# A nanobody against endoribonuclease L-PSP

The starting design was a 113-residue nanobody set against a helix and neighbouring loops of endoribonuclease L-PSP from Alphaproteobacteria. Every structure and binding outcome here came from computation, and none from measurement.

Target sequence: MFEVVKTGLLPSTAPVNGTVKSGTTIYSVQVPRDQTTGKTVEGDIKVQMRQTLSNLKQAIEAGGGTLADVAQVIIYITAKSDFAGMNEVYKEFFHDPYPSRATIVAELMGEGTLVEIVAHANLGKA

Starting nanobody: QVQLQESGGGLVQPGGSLRLSCAASGTISSFDSAGWYRQAPGKERELVASIFSNGFTNYAESVEGRFTISRDNVKNTLYLQMNSLKPEDTAMYYCRDYNSGSWGQGTQVTVSS

The predicted pose of the binder on its target:
């Protein structure tokens, strides 16, 4: 059983919830959606990565956690050449101890979207 | 470095009200994304309410309709108005600045007949 997290982020038009919580676990998928326009933010991998991680941060916080509670991430990028720029921004948001991570090159469904992040956070006992 | 100081806690009877404040000081880029948490003895710390930079607020189901989070960005102060208090609201209440990740030291709220 899960509950939908009220994140305050602009919703997808697809039949998904961006962030749900089941027990102490938060499941979130975020894309570089500009929270004013609802469209993919214009810019390179660094601009898009920053928007995506800012969205993720708010989603996890709305669920009662922090990015430090993120235990696993899966990062989809569209080109290997974006790996360094993606990592540069990633280090602004995540710190030691880092979550488990996979990084995968794939074609993404959103027009102009360079990155998509799946994240799992565990709030667990303090 | 951000320093947070909560105040406004105390002893109150069931049905009463309290207003908590959290003053931020130090090196602050902004205090516009923040929340209140609470921890009762023997329990885990839980989210009570959040307010985000775009003005969106959310609340734990157990407090919705009774508590109101707000902020004053000029004073760098976060508030929690707590109405219709119940014994199960008894806890140490902490504020958190989401931008720095800093926590306050807490203020005790005790609801007892």
């Amino acid at each position: 059983m899960f509950e939908v997290v009220k994140t305050g982020l602009l919703p997808s038009t697809a039949p998904v919830n961006g962030t749900v919580k089941s027990g102490t676990t938060i499941y979130s998928v975020q894309v570089p959606r500009d929270q004013t326009t609802g469209k993919t933010v214009e810019g390179d991998i660094k601009v898009q990565m920053r928007q995506t991680l800012s969205n993720l941060k708010q989603a996890i916080e709305a669920g009662g956690g922090t990015l430090a509670d993120v235990a696993q991430v899966i990062i989809y990028i569209t080109a290997k050449s974006d790996f360094a720029g993606m990592n540069e921004v990633y280090k602004e948001f995540f710190h030691d101890p880092y979550p488990s991570r996979a990084t995968i090159v794939a074609e993404l469904m959103g027009e102009g979207t360079l990155v998509e992040i799946v994240a799992h956070a565990n709030l667990g006992k303090a | 470095q951000v320093q947070l100081q909560e105040s406004g806690g105390g002893l109150v009877q069931p049905g009463g009200s309290l207003r908590l404040s959290c003053a931020a000081s130090g090196t602050i880029s902004s205090f516009d994304s923040a929340g209140w948490y609470r921890q009762a003895p023997g329990k885990e710390r839980e989210l009570v309410a959040s307010i985000f930079s775009n003005g969106f607020t959310n609340y734990a189901e157990s407090v919705e309709g009774r508590f109101t989070i707000s902020r004053d960005n000029v004073k760098n102060t976060l508030y929690l108005q707590m109405n219709s208090l119940k014994p199960e609201d008894t806890a140490m209440y902490y504020c958190r600045d989401y931008n720095s990740g800093s926590w306050g030291q807490g203020t005790q709220v005790t609801v007892s007949s």

Residues are numbered sequentially along each chain, not by an antibody scheme. In the binder's CDR2, Phe52 lay on the target's helix at Gln58, Glu61 and Ala62, while Phe56 and Asn58 reached the loop at Lys6 to Gly8. In CDR3, Tyr98 met the target's Lys57 and Glu61, and Arg96 rested on Thr66. Framework residues Tyr37 and Leu47 leaned on the target's Gly64, and Glu44 on Lys125. Each mutant was made from, and compared with, the working design, the best obtained up to that point.

## CDR2 between helix and loop

The first mutant, p.Asn58Trp, replaced a binder amide that hydrogen-bonded to the backbone of the target's Lys6 and Ala62. The substitution weakened predicted affinity. No reliable binding geometry emerged, and the indole may have been too bulky for the space.

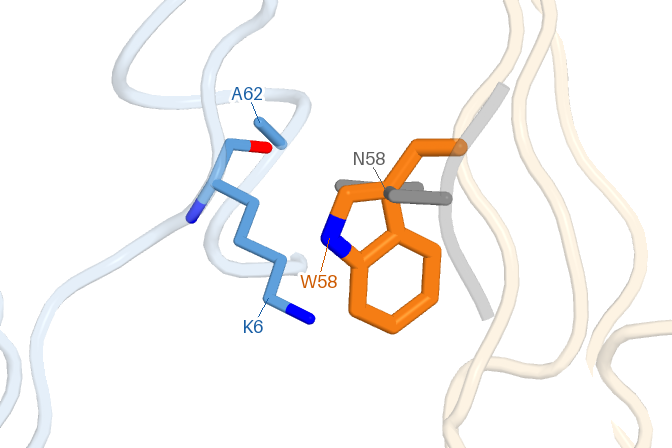
Binder p.Asn58Trp beside target Lys6 and Ala62, with the old side chain gray, the new one orange and target residues blue. Each close-up shows one of several predicted models, with close polar atoms joined by dashes; only those that persist from model to model count as bonds in the text.

The substitution p.Phe56Arg removed a ring that lay along the target's Lys6, Thr7 and Gly8. This variant was predicted to perform far worse than the working design, and could not be placed with confidence. A flexible cation was probably a poor substitute for a flat ring on a loop that already carried a lysine.

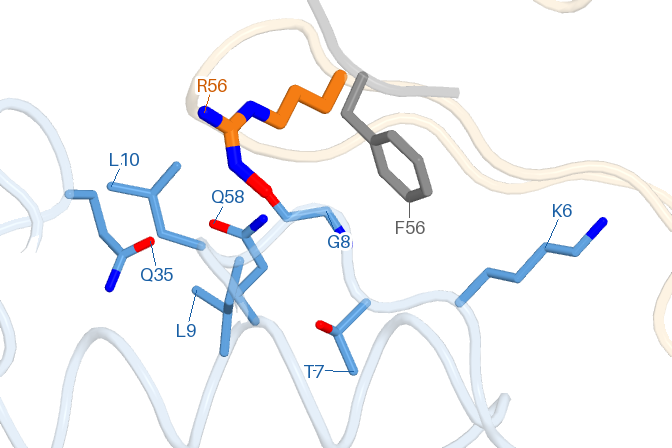
Binder p.Phe56Arg with target residues including Lys6, Thr7 and Gly8.

The binder's Ser50 only grazed the target's Glu61. With p.Ser50Lys, the modelled hold on the target was much weaker. The complex was too uncertain to show whether the lysine reached the glutamate, but a long chain may simply not have fitted.

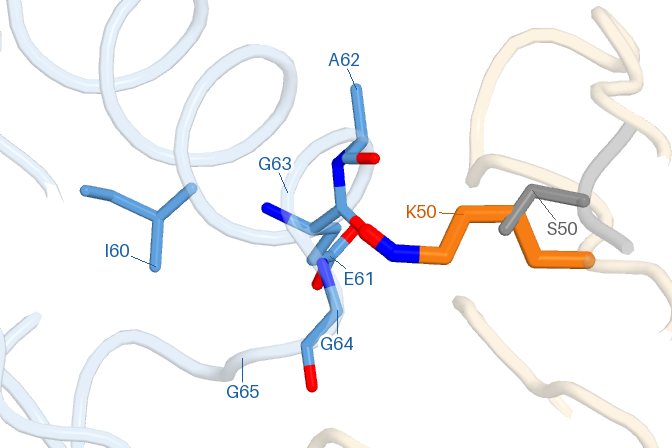
Binder p.Ser50Lys beside target Ile60 to Gly65.

At the same lightly touching serine, p.Ser50Arg supplied a guanidinium group. Predicted affinity fell steeply, again without a dependable pose. Together, these mutants suggested that a nearby target carboxylate could not compensate for crowding or burying a large charged side chain.

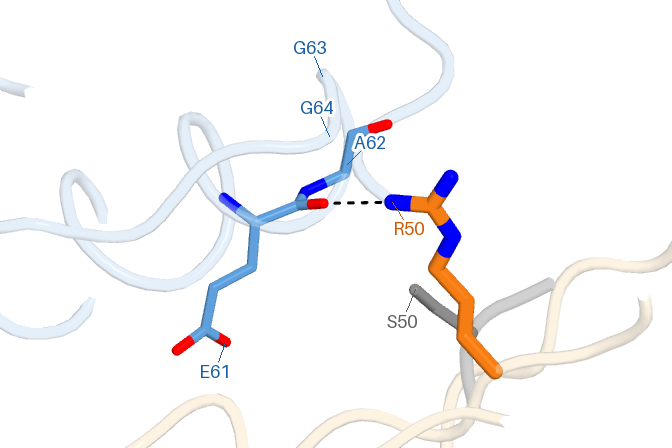
Binder p.Ser50Arg beside target Glu61 to Gly64.

The mutant p.Asn58Leu exchanged the amide bonded to the target's Lys6 and Ala62 backbone for a hydrocarbon of similar size. It was predicted to perform better and became the working design. Leucine packed against the same two residues, and the interface shifted: the binder's Asn54 gained a hydrogen bond to target Gln58, and Tyr98 reached Thr66. The binder's Leu47, Phe56 and Arg96 lost their packing on Gly64, Lys6 and Thr66, respectively. A compact nonpolar group apparently suited the alanine methyl and lysine stem better than an amide or an indole.

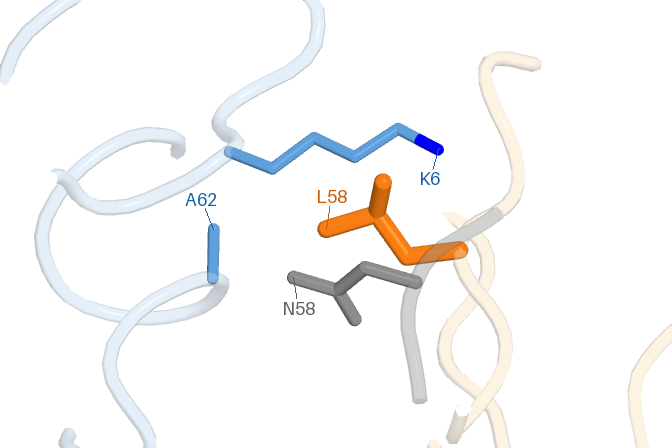
Binder p.Asn58Leu beside target Lys6 and Ala62.

## Polar and charged contacts of CDR3 and CDR2

The binder's Asn99, by then hydrogen-bonded to the target's Lys57, was given a charge in p.Asn99Asp. The computed hold on the target was weaker. Aspartate formed a salt bridge with Lys57 but also sat close to the target's Glu61, and that repulsion plausibly outweighed the attraction.

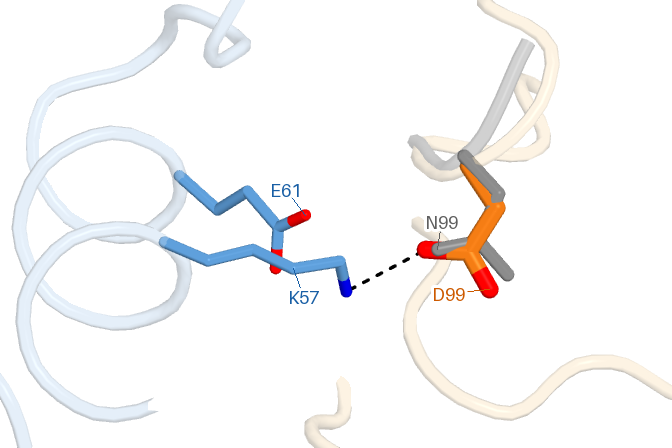
Binder p.Asn99Asp beside target Lys57 and Glu61.

The double mutant p.Phe56Tyr/p.Asn99Asp altered both the ring on target Gly8 and the amide bonded to target Lys57. It lowered predicted affinity. Tyrosine still lay on Gly8, and aspartate again paired with Lys57 near Glu61. Since the aspartate had been unfavorable alone, it was the likelier cause.

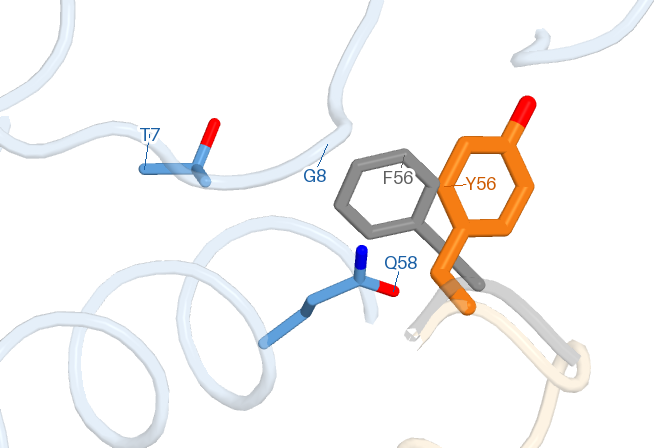
The p.Phe56Tyr substitution in the binder, with target Thr7, Gly8 and Gln58.

The binder's Arg96 now only brushed the target's Gly64, Gly65, Thr66 and Asp69. The p.Arg96Leu variant was predicted to fare far worse than the working design, and no trustworthy pose was found. Such light contacts did not explain the loss, although arginine may have complemented Asp69 at a distance or supported CDR3.

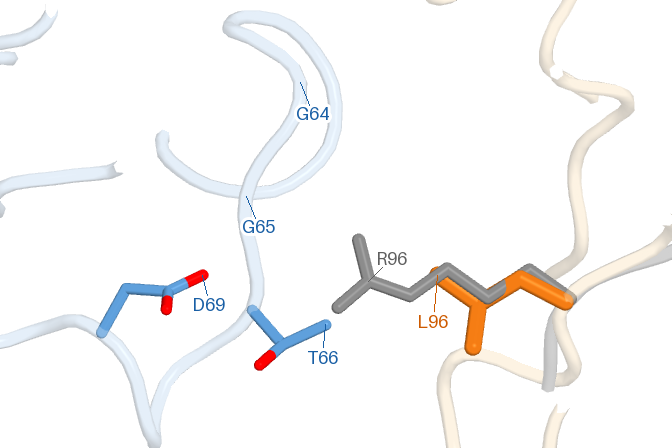
Binder p.Arg96Leu beside target Gly64, Gly65, Thr66 and Asp69.

In p.Leu58Arg, the leucine resting on the target's Lys6 and Ala62 gave way to a cation. The modelled hold was much weaker, and the binder's placement became uncertain. Arginine probably brought both excess length, echoing the bulk of tryptophan, and a like charge near Lys6.

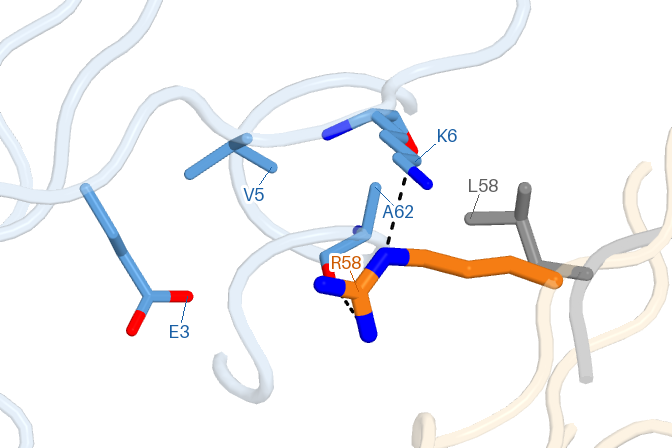
Binder p.Leu58Arg with target Glu3, Val5, Lys6 and Ala62.

## CDR1 and the CDR2 turn

The mutant p.Ile28Thr/p.Phe56Tyr changed a CDR1 residue with no consistent target contact, together with the ring on target Gly8. Predicted affinity improved, and both substitutions entered the working design. Thr28 also stayed clear of the target and Tyr56 still covered Gly8, so the contacts neither explained the gain nor assigned it to one substitution.

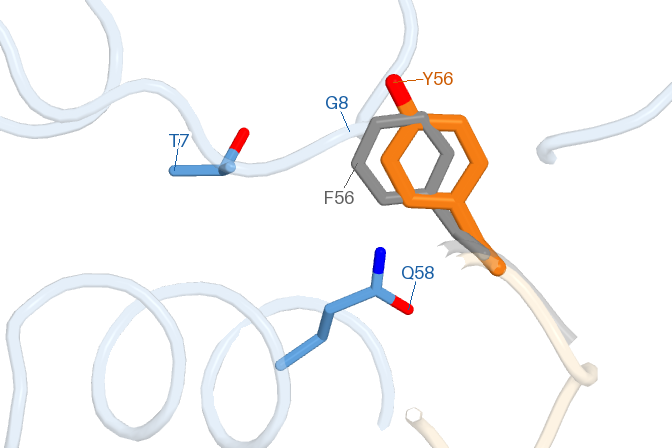
Binder p.Phe56Tyr near target Thr7, Gly8 and Gln58.

The binder's Phe52 spanned the target's Gln58, Glu61 and Ala62. Its p.Phe52Met variant was predicted to perform worse than the working design. Methionine touched the same residues, and the binder's Ser53 even gained a hydrogen bond to target Lys57. A rigid ring likely covered this helical surface better than a flexible chain.

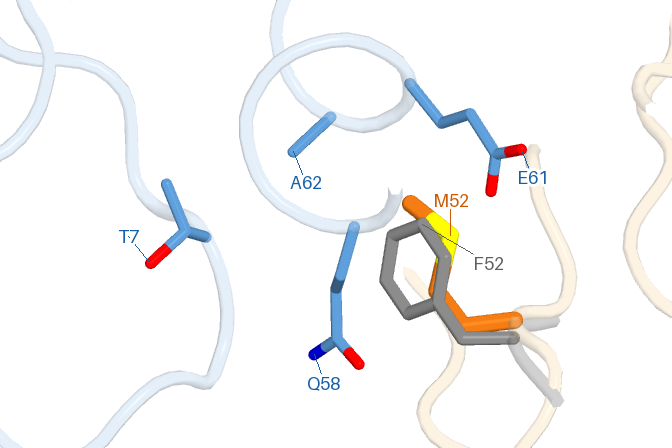
Binder p.Phe52Met with target Thr7, Gln58, Glu61 and Ala62.

The substitution p.Asn54Ser shortened the binder residue hydrogen-bonded to the target's Gln58. The computed hold was stronger, and the serine was carried forward. It kept the bond to Gln58, while the binder's Ser53 gained one to target Lys57. The smaller side chain may have let the turn settle closer to the helix.

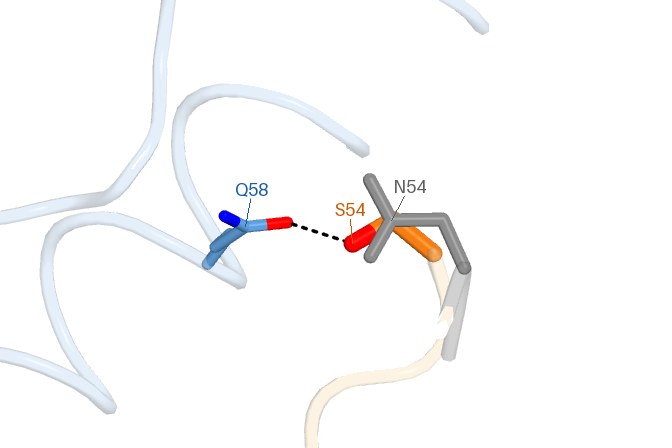
Binder p.Asn54Ser beside target Gln58.

Next, p.Ser54Leu removed the hydroxyl that bonded to target Gln58. This reduced predicted affinity. Leucine made no lasting contact with the target, suggesting that the position needed a hydrogen-bonding group, which both asparagine and serine had offered.

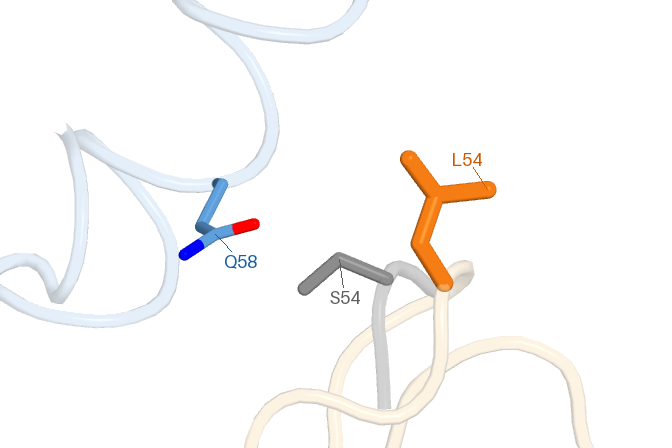
Binder p.Ser54Leu near target Gln58.

## The aromatic rings and binder position 58

In p.Leu58Asn/p.Tyr98Phe, the binder lost the leucine on target Lys6 and Ala62 and the hydroxyl of the ring on target Glu61 and Thr66. The variant was predicted to perform far worse than the working design. Phe98 kept both partners, Asn58 bonded to the Lys6 backbone, and the binder's Leu47 and Tyr56 picked up Gly64 and Thr7. However, a salt bridge from the binder's Asp32 to Lys57 disappeared, as did the hydrogen bonds from Ser53 and Ser54. The binder seemed to have slipped from its polar contacts on the helix, though neither substitution could be singled out.

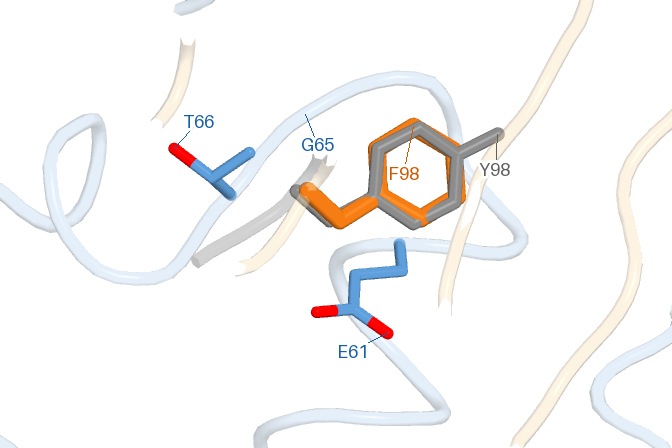
Binder p.Tyr98Phe beside target Glu61, Gly65 and Thr66.

The mutant p.Phe52Trp/p.Tyr98Ile replaced two rings on the target's Glu61, the first also touching Gln58 and Ala62 and the second Thr66. The modelled hold was much weaker, with no credible pose. Crowding by tryptophan, loss of a flat face at position 98, or both could have been responsible.

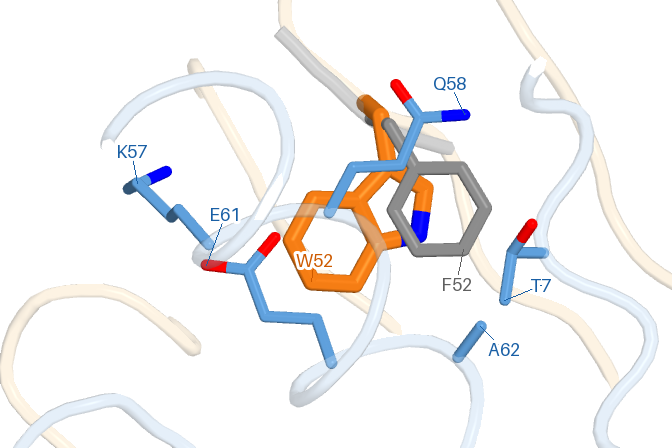
Binder p.Phe52Trp, overlaid on the earlier design's pose, with target Thr7, Lys57, Gln58, Glu61 and Ala62.

The reversion p.Tyr56Phe took the hydroxyl off the ring lying on target Gly8. It left predicted affinity about the same, and the working design kept tyrosine. Phenylalanine covered Gly8 too, so the hydroxyl appeared dispensable. This pointed indirectly to the binder's Thr28 as the source of the earlier paired gain.

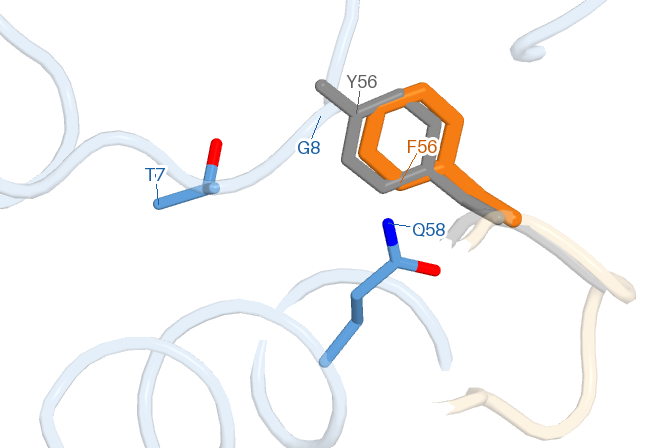
Binder p.Tyr56Phe with target Thr7, Gly8 and Gln58.

The mutant p.Tyr56Phe/p.Leu58Asn reverted both the ring on target Gly8 and the leucine on target Lys6 and Ala62. It was predicted to fare far worse than the working design. Asn58 regained its two backbone bonds, Phe56 again spread from Lys6 to Gly8, and the framework returned to Gly64 and Lys125. Yet the binder's Asp32 lost its salt bridge to Lys57, and Ser33 its hydrogen bonds to Lys57 and Glu61. Because p.Tyr56Phe alone was neutral, the loss of leucine was the probable cause.

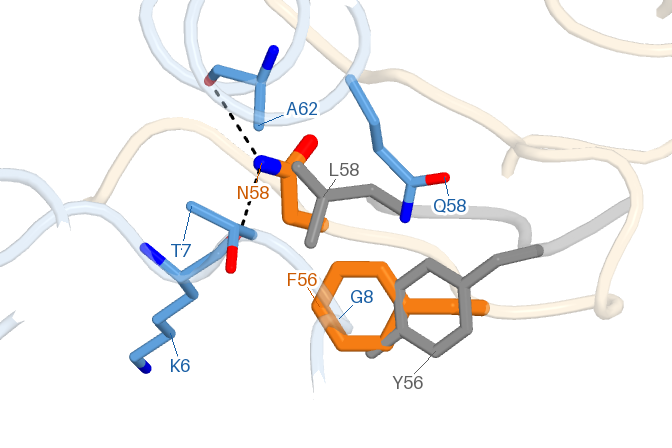
Binder p.Tyr56Phe/p.Leu58Asn with target Lys6, Thr7, Gly8, Gln58 and Ala62.

## The interface as a whole

The best design carried p.Ile28Thr/p.Asn54Ser/p.Phe56Tyr/p.Asn58Leu. It was predicted to bind far better than the start, with a confidently modelled interface.

Final nanobody: QVQLQESGGGLVQPGGSLRLSCAASGTTSSFDSAGWYRQAPGKERELVASIFSSGYTLYAESVEGRFTISRDNVKNTLYLQMNSLKPEDTAMYYCRDYNSGSWGQGTQVTVSS

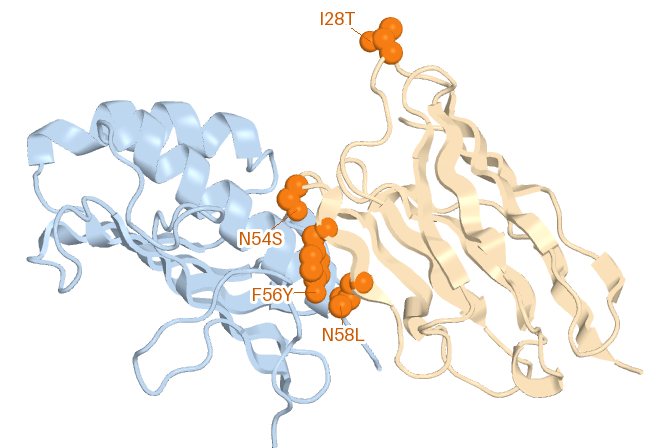
The final complex, with the target pale blue, the binder pale orange and the side chains that differ from the start as orange spheres.

The predictions favored a binder that covered the target's helix with nonpolar side chains and edged it with polar ones. Leucine at binder position 58 suited target Lys6 and Ala62, and phenylalanine at 52 suited Gln58, Glu61 and Ala62. Either phenylalanine or tyrosine served at 56, over Gly8. Tyr98 lay on Glu61 and Thr66, although it was never varied alone.

On the polar side, the models favored a small hydrogen-bonding residue at binder position 54 for target Gln58, and a neutral amide at 99 for Lys57. The binder's Asp32, Ser33 and Ser53 also engaged Lys57, while Tyr37 bonded to the Gly64 backbone and Glu44 rested on Ala126. Arg96 was worth keeping and Thr28 probably helped, though contacts accounted for neither.

The predictions disfavored long cations at binder positions 50, 56 and 58, tryptophan or asparagine at 58, methionine at 52, leucine at 54 or 96, and a negative charge at 99, where reaching the target's Lys57 also meant approaching its Glu61.